User: How can a nanobody grip the end of a helix, where greasy side chains sit beside an arginine and a loop with exposed backbone? The target is a peptidoglycan binding-like domain-containing protein from Streptomyces sp. NTH33.

Target sequence: MPADPDGPGTLREGGTGPDVAELQQRLLRVPDVYRDGSTGGHYDSTLKAAVARFQLWYGISGDETGVYGDDTRRALESRTTLDDG

Starting nanobody: QVQLVETGGGLVQAGGSLRLSCAASGNISSIKITGWFRQAPGKQRELVAAINTYGNTEYADSVKGRFTISRDNTKGSVYLQMNSLKPEDTAVYYCAAQSRFGPPGRYDYWGRGTQVTVSS

The two are predicted to dock like this:
């Protein structure tokens, strides 16, 4: 059972907030995917391109290109750690 | 080993279209990503578009909305449909591939290139 069945877990272009900022922080830890990227919590076209590159390079098949869904999140979180809660 | 051969280049008027094809032979099951690069005289080679076996794609900002990369999953052939061509698109276009055995982002296999010339 999902912990929040009524809310979106997926992040996409146009989104904002601390979840987007966490995505940005994690992508900066992956080599060459999000060069010079912002961590300001805005899912802009630059972040969309970075998510698409991550999906392309790591073969993420379950999510729409450029959209941070469950499969992309799982792959990114498994490759990165954030120590600053 | 993998060999890549580009076809479809040529001379076209601004506003026109071309379709490039990249045929792969050899150990094609080792290819995870195929991309198109271009190099204009006096400029650095740049990525134009890339596609993996799942259909994820990436495009350079300068070609978004005008170019489309696609893949024939049966043959492993990769295509670049180039619409609304501009003189600035004039370059040698190279097909390149990343092996599933190499590090992410490294293109180890390269074709010989095909010239695309866009006249005004």
């Amino acid at each position: 059972m999902p912990a929040d069945p009524d809310g979106p877990g997926t992040l996409r272009e146009g989104g904002t907030g601390p979840d987007v900022a966490e995505l940005q922080q994690r992508l900066l830890r992956v080599p060459d995917v999000y060069r010079d990227g912002s961590t300001g919590g805005h899912y802009d076209s630059t972040l969309k391109a970075a998510v698409a590159r991550f999906q392309l390079w790591y073969g993420i098949s379950g999510d729409e290109t450029g959209v941070y869904g469950d499969d992309t999140r799982r792959a990114l979180e498994s490759r990165t750690t954030l120590d600053d809660g | 080993q993998v060999q890549l051969v580009e076809t479809g280049g040529g001379l076209v008027q601004a506003g026109g279209s071309l379709r490039l094809s990249c045929a792969a032979s050899g150990n094609i099951s080792s290819i995870k990503i195929t991309g198109w690069f271009r190099q204009a005289p006096g400029k650095q080679r740049e990525l134009v578009a890339a596609i993996n076996t799942y259909g994820n794609t990436e495009y350079a900002d300068s070609v978004k909305g005008r170019f489309t990369i696609s893949r024939d999953n049966t043959k492993g052939s990769v295509y670049l449909q180039m619409n609304s061509l501009k003189p600035e698109d004039t370059a040698v276009y190279y097909c390149a591939a990343q092996s599933r055995f190499g590090p992410p982002g490294r293109y180890d296999y390269w074709g010989r290139g095909t010239q695309v010339t866009v006249s005004s």

Reply: It has to cover the nonpolar surface while giving the polar groups partners. Structures and outcomes here are computed rather than measured, with changes in binding reflecting how a model rates each variant's interface. Numbering runs sequentially along each chain, not by an antibody scheme. Every edit is to the nanobody, and each step is compared with the running best.

User: What happens with Glu58 to Asp in CDR2 and Gly105 to Thr in CDR3?

Reply: Predicted binding is about the same, so neither is kept. The shorter Asp retains the salt bridge to target Arg53 but gives up packing on target Leu56. Thr105 finds no steady partner, and contacts shift elsewhere, with the binder's Phe101 reaching target Tyr58 as Pro104 leaves it.

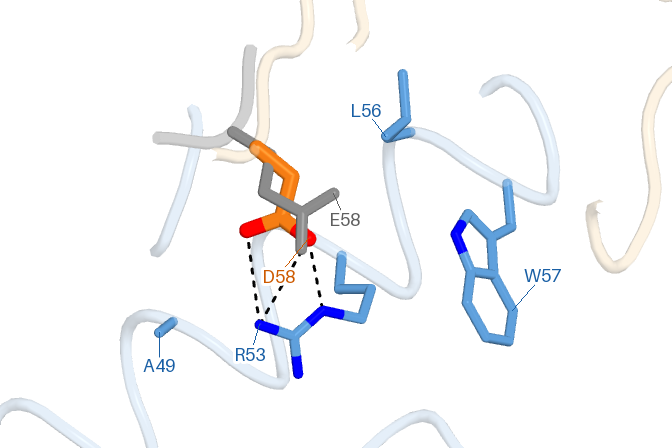
Glu58 to Asp near target Arg53 and Leu56, with the old side chain gray, the new one orange and target residues blue. Dashes in these pictures mark polar contacts in a single prediction; only those that persist from model to model count as bonds in the text.

User: What about Lys32 to Arg in CDR1, with Glu58 to Tyr?

Reply: This variant is predicted to bind much more weakly, and the model cannot place it reliably. Lys32 hydrogen-bonds to the backbone of target Trp57, which Arg could in principle also do, whereas Tyr cannot replace a salt bridge. The pair alone doesn't separate their effects.

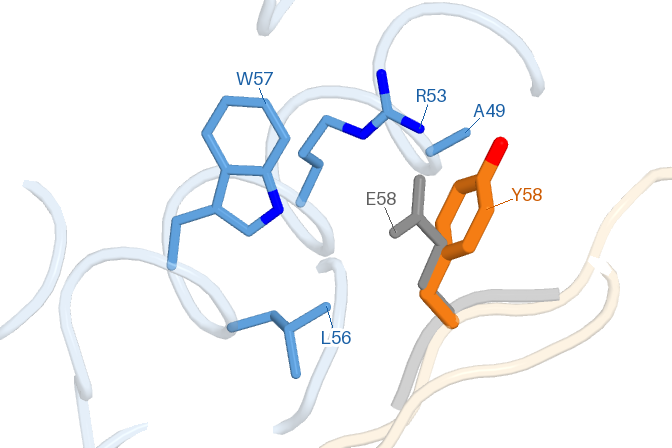
Glu58 to Tyr, overlaid on the earlier pose, near target Arg53 and Leu56.

User: And Glu58 to Tyr by itself?

Reply: It too is predicted to bind far more weakly, with no dependable pose. This edit is enough to do the damage, probably because a bulky neutral ring replaces the charge facing target Arg53.

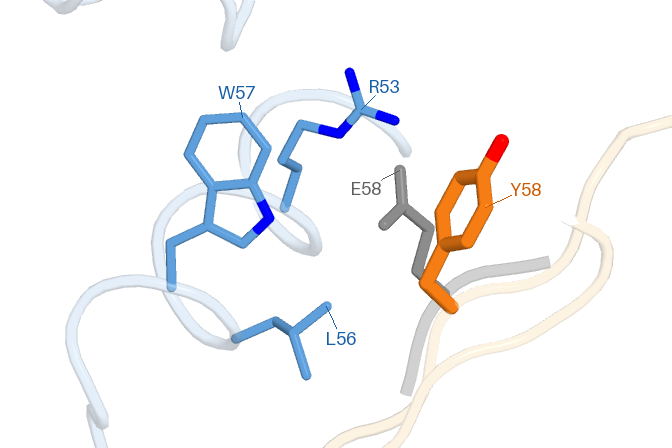
Glu58 to Tyr, overlaid on the earlier pose, beside target Arg53, Leu56 and Trp57.

User: How do Ile33 to Asn in CDR1 and Ile51 to Pro in CDR2 fare?

Reply: The pair is predicted to bind much more weakly, and its placement is uncertain. Ile33 lies against target Leu56 and Trp57, a greasy surface ill suited to an amide. Ile51 only grazes the target, but proline could distort its strand, so either edit may be responsible.

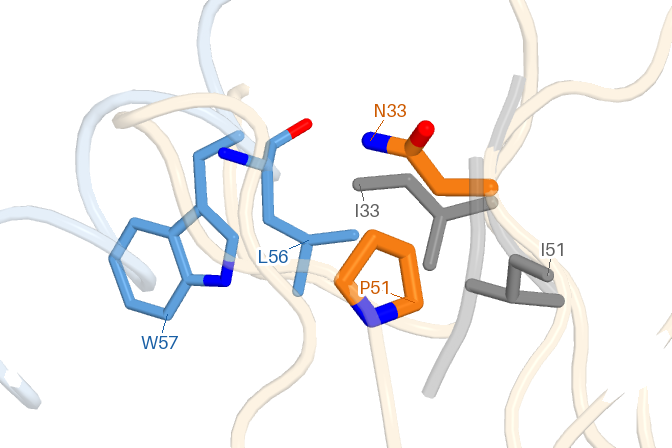
Ile33 to Asn and Ile51 to Pro, overlaid on the earlier pose, near target Leu56 and Trp57.

User: What does Thr57 to His in CDR2 do?

Reply: With it, the nanobody is predicted to bind more tightly, and this becomes the running best. Thr only brushes target Ala52 and Thr65, while the larger ring rests against Thr65. The binder's Asn52 also gains a hydrogen bond to the backbone of target Gln55, suggesting that the loop seats better.

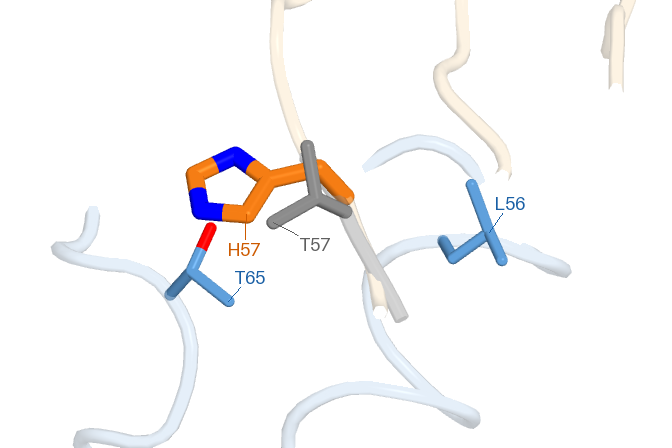
Thr57 to His near target Leu56 and Thr65.

User: What about Asn52 to Asp with Tyr54 to Trp, both in CDR2?

Reply: Much weaker binding is predicted, with no trustworthy pose. Asn52 hydrogen-bonds to the backbone of target Gln55 and Leu56, and Asp lacks the amide's donor hydrogens. Tyr54 lies along target Gly59, Ile60 and Ser61, where Trp may fit poorly. Their shares of the loss are unknown.

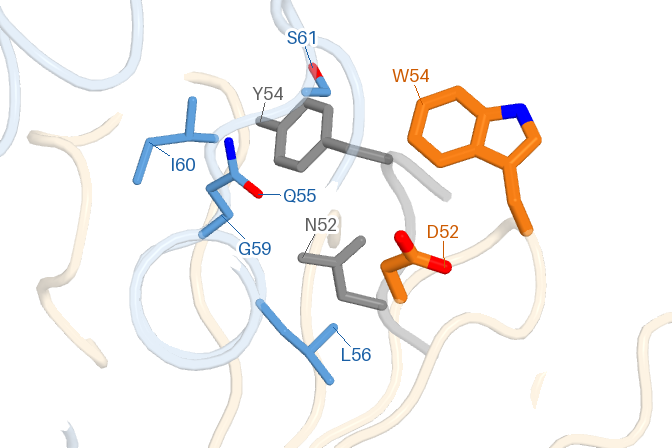
Asn52 to Asp and Tyr54 to Trp near target Gln55, Leu56, Gly59, Ile60 and Ser61.

User: And Ala50 to Gln with Tyr54 to His, in the same region?

Reply: These are predicted to make it bind far more weakly, leaving the docking unresolved. Ala50 just reaches target Leu56, so Gln might crowd that spot, while His offers the target loop a smaller, more polar ring than Tyr.

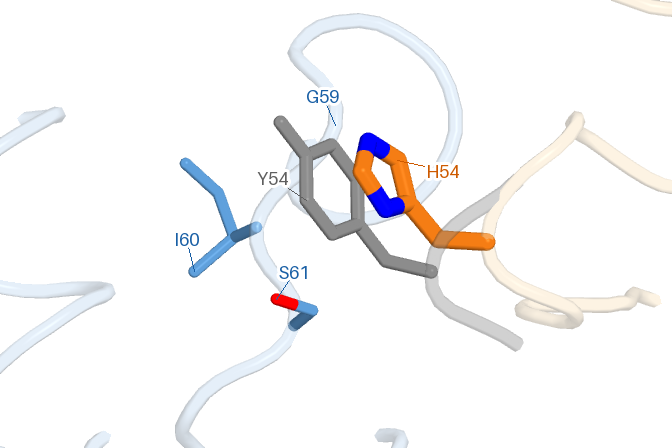
Tyr54 to His beside target Gly59, Ile60 and Ser61.

User: What comes of Ile33 to Val with Phe101 to Tyr in CDR3?

Reply: The design is predicted to bind more tightly, and both edits join the running best. Val still packs against target Leu56 but no longer against Trp57, and neither ring at binder position 101 touches the target consistently. The contacts don't explain the gain.

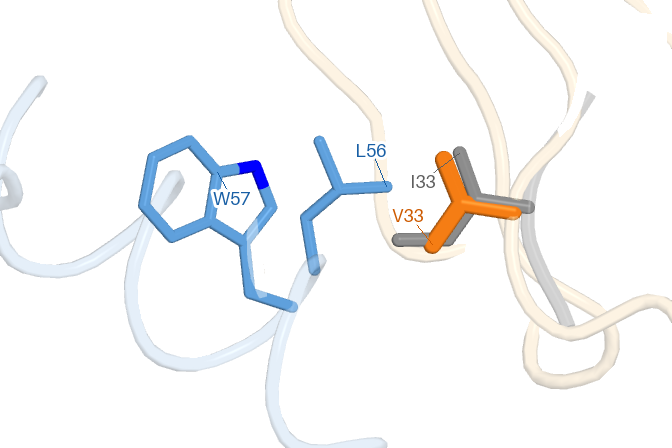
Ile33 to Val near target Leu56 and Trp57.

User: How about Lys32 to Arg with Val33 to Ala?

Reply: This combination is predicted to bind much more weakly, and no convincing pose emerges. Ala may be too small to cover target Leu56 as Val does, though this step cannot exclude an effect of Arg on the hydrogen bond to target Trp57.

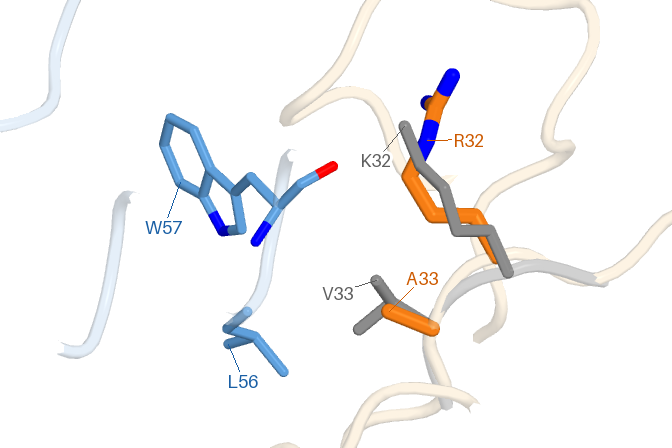
Val33 to Ala and Lys32 to Arg, overlaid on the earlier pose, near target Leu56 and Trp57.

User: What does Pro104 to Leu in CDR3 do?

Reply: It is predicted to bind far more weakly. Pro packs against target Trp57 and Tyr58, while Leu keeps only Trp57. The binder's Tyr101 moves onto both, but Lys32 loses its hydrogen bond and Val33 leaves target Leu56. Proline's rigid ring plausibly holds CDR3 in a shape that lets CDR1 engage.

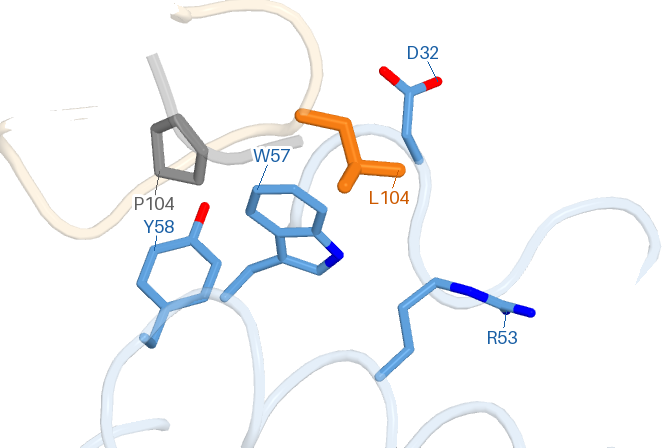
Pro104 to Leu near target Trp57 and Tyr58.

User: And Glu58 to Trp with Gln98 to Phe in CDR3?

Reply: The prediction is that it binds much more weakly. The new Trp forfeits the salt bridge and only skims target Ala49 and Leu56. Phe98 packs on target Trp57, which Gln hardly reaches, and Val33 and Tyr101 add contacts. But the binder's Lys32 loses its hydrogen bond and Pro104 slips off target Tyr58, so extra packing apparently fails to compensate.

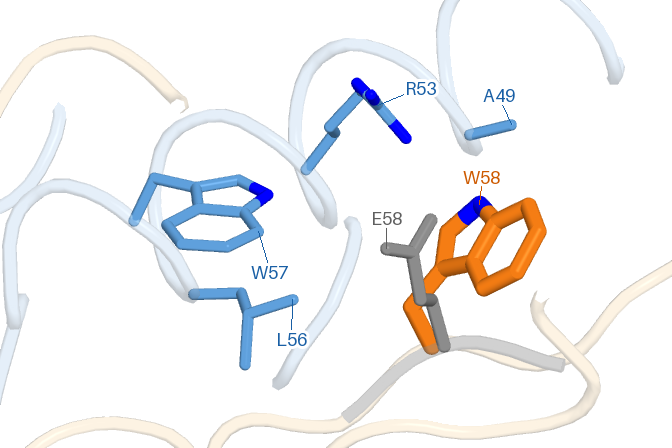
Glu58 to Trp near target Ala49, Arg53 and Leu56.

User: What about Lys32 to Arg with Thr53 to Val in CDR2?

Reply: Together they are predicted to bind more tightly, and both enter the running best. Arg keeps the backbone hydrogen bond to target Trp57 and also packs against that residue, which Val33 now touches too. Neither Thr nor Val at binder position 53 makes steady contact, though an indirect contribution is possible. Arg's tolerance here points toward Ala33 as the likelier cause of that earlier loss.

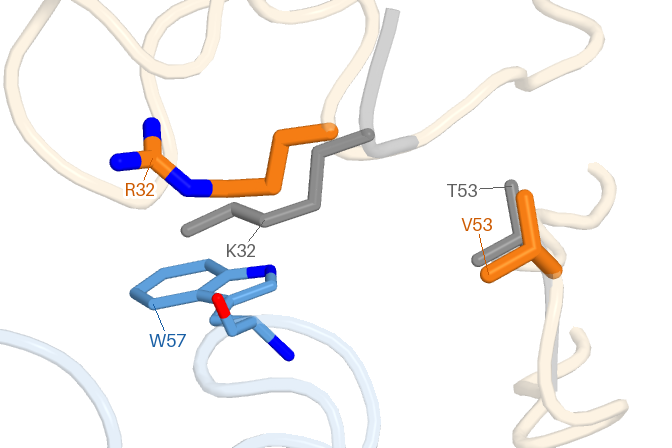
Lys32 to Arg and Thr53 to Val, with target Trp57.

User: How does Ala50 to Met fare?

Reply: It is predicted to bind far more weakly, and the model settles on no clear arrangement. Ala only brushes target Leu56, yet a longer greasy side chain doesn't help. Together with the Gln variant, this suggests there is little room here.

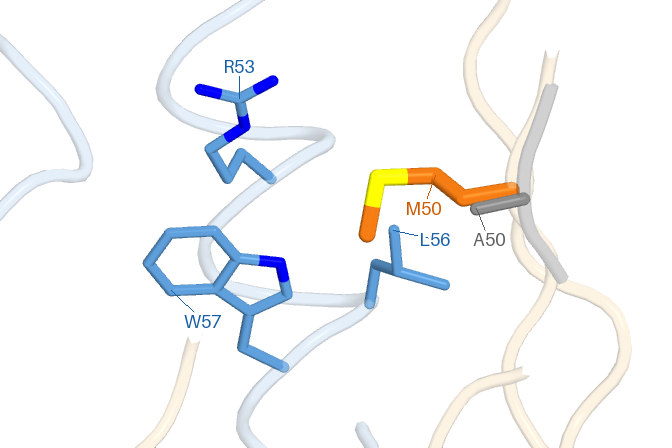
Ala50 to Met, overlaid on the earlier pose, near target Arg53, Leu56 and Trp57.

User: And Glu58 to Ala with Gly105 to Lys?

Reply: Predicted binding is much weaker, without a reliable pose. Ala removes the salt bridge to target Arg53 without adding bulk, which fits a need for charge. However, Lys also puts a long cation where Gly grazes target Trp57.

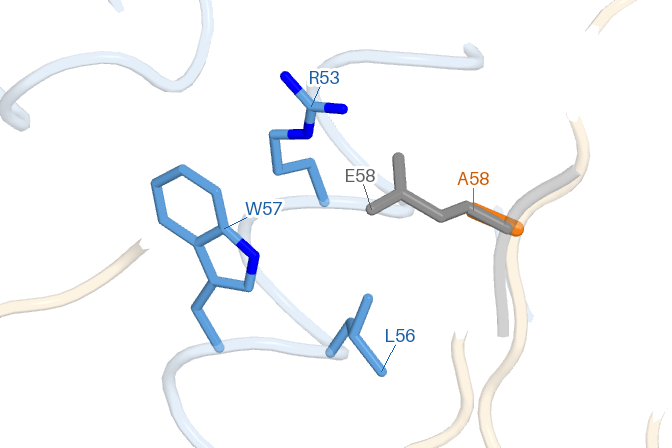
Glu58 to Ala, overlaid on the earlier pose, near target Arg53 and Leu56.

User: What happens with Tyr54 to Asn and Gly105 to Met?

Reply: The variant is predicted to bind far more weakly, and its position is poorly defined. Asn removes the broad ring lying on target Gly59 through Ser61. Met might crowd target Trp57, although the earlier variant with Thr105 holds its ground.

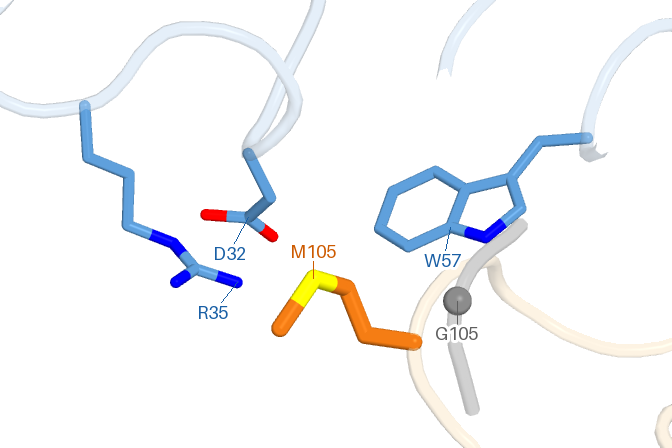
Gly105 to Met, overlaid on the earlier pose, near target Asp32, Arg35 and Trp57.

User: What about Arg32 to His with Glu58 to Asn?

Reply: This pair is predicted to bind much more weakly, with the pose again in doubt. His may be too short to reproduce Arg's hold on target Trp57, and Asn, though shaped like Asp, has no charge to offer target Arg53.

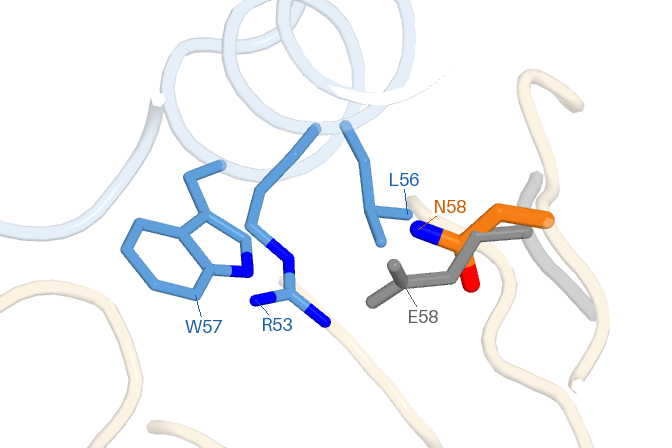
Glu58 to Asn, overlaid on the earlier pose, near target Arg53 and Leu56.

User: And Val33 to Ser with Asn56 to Asp in CDR2?

Reply: They are predicted to make it bind far more weakly, with no credible docking. Ser puts a small polar group where Val covers target Leu56 and Trp57. The binder's Asn56 packs on target Gln55 and Leu56 and hydrogen-bonds to the backbone of Ile60, a bond Asp may be unable to keep. Either could account for the loss.

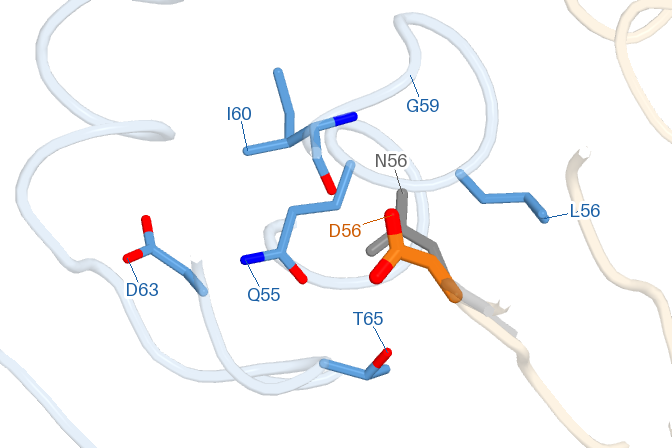
Asn56 to Asp, overlaid on the earlier pose, near target Gln55, Leu56 and Ile60.

User: Which design comes out best overall?

Reply: The one carrying Lys32 to Arg, Ile33 to Val, Thr53 to Val, Thr57 to His and Phe101 to Tyr. It is predicted to bind much more tightly than the start, with a confidently modelled interface.

Final nanobody: QVQLVETGGGLVQAGGSLRLSCAASGNISSIRVTGWFRQAPGKQRELVAAINVYGNHEYADSVKGRFTISRDNTKGSVYLQMNSLKPEDTAVYYCAAQSRYGPPGRYDYWGRGTQVTVSS

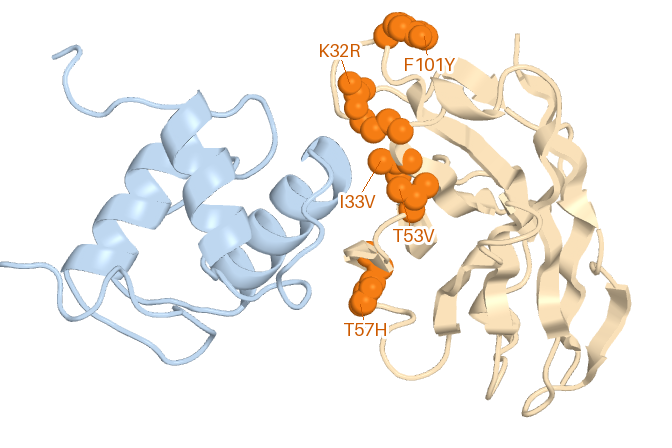
The final complex, with the target pale blue, the binder pale orange and side chains that differ from the start as orange spheres.

User: So what does this target want from a binder?

Reply: The predictions favor compact nonpolar cover for target Leu56, Trp57 and Tyr58, supplied by the binder's Val33 and Pro104. Around that patch, they favor hydrogen bonds to the target's backbone from Arg32, Asn52 and Asn56, an acid at binder position 58 facing target Arg53, and the rings of Tyr54 and His57 against the target loop.

The clearest things to avoid in the binder, each shown by a single edit, are Tyr at 58, Met at 50 and Leu at 104. Paired edits also argue, less firmly, against other neutral residues at 58, tiny or polar side chains at 33, acids at 52 or 56, and replacing Tyr54.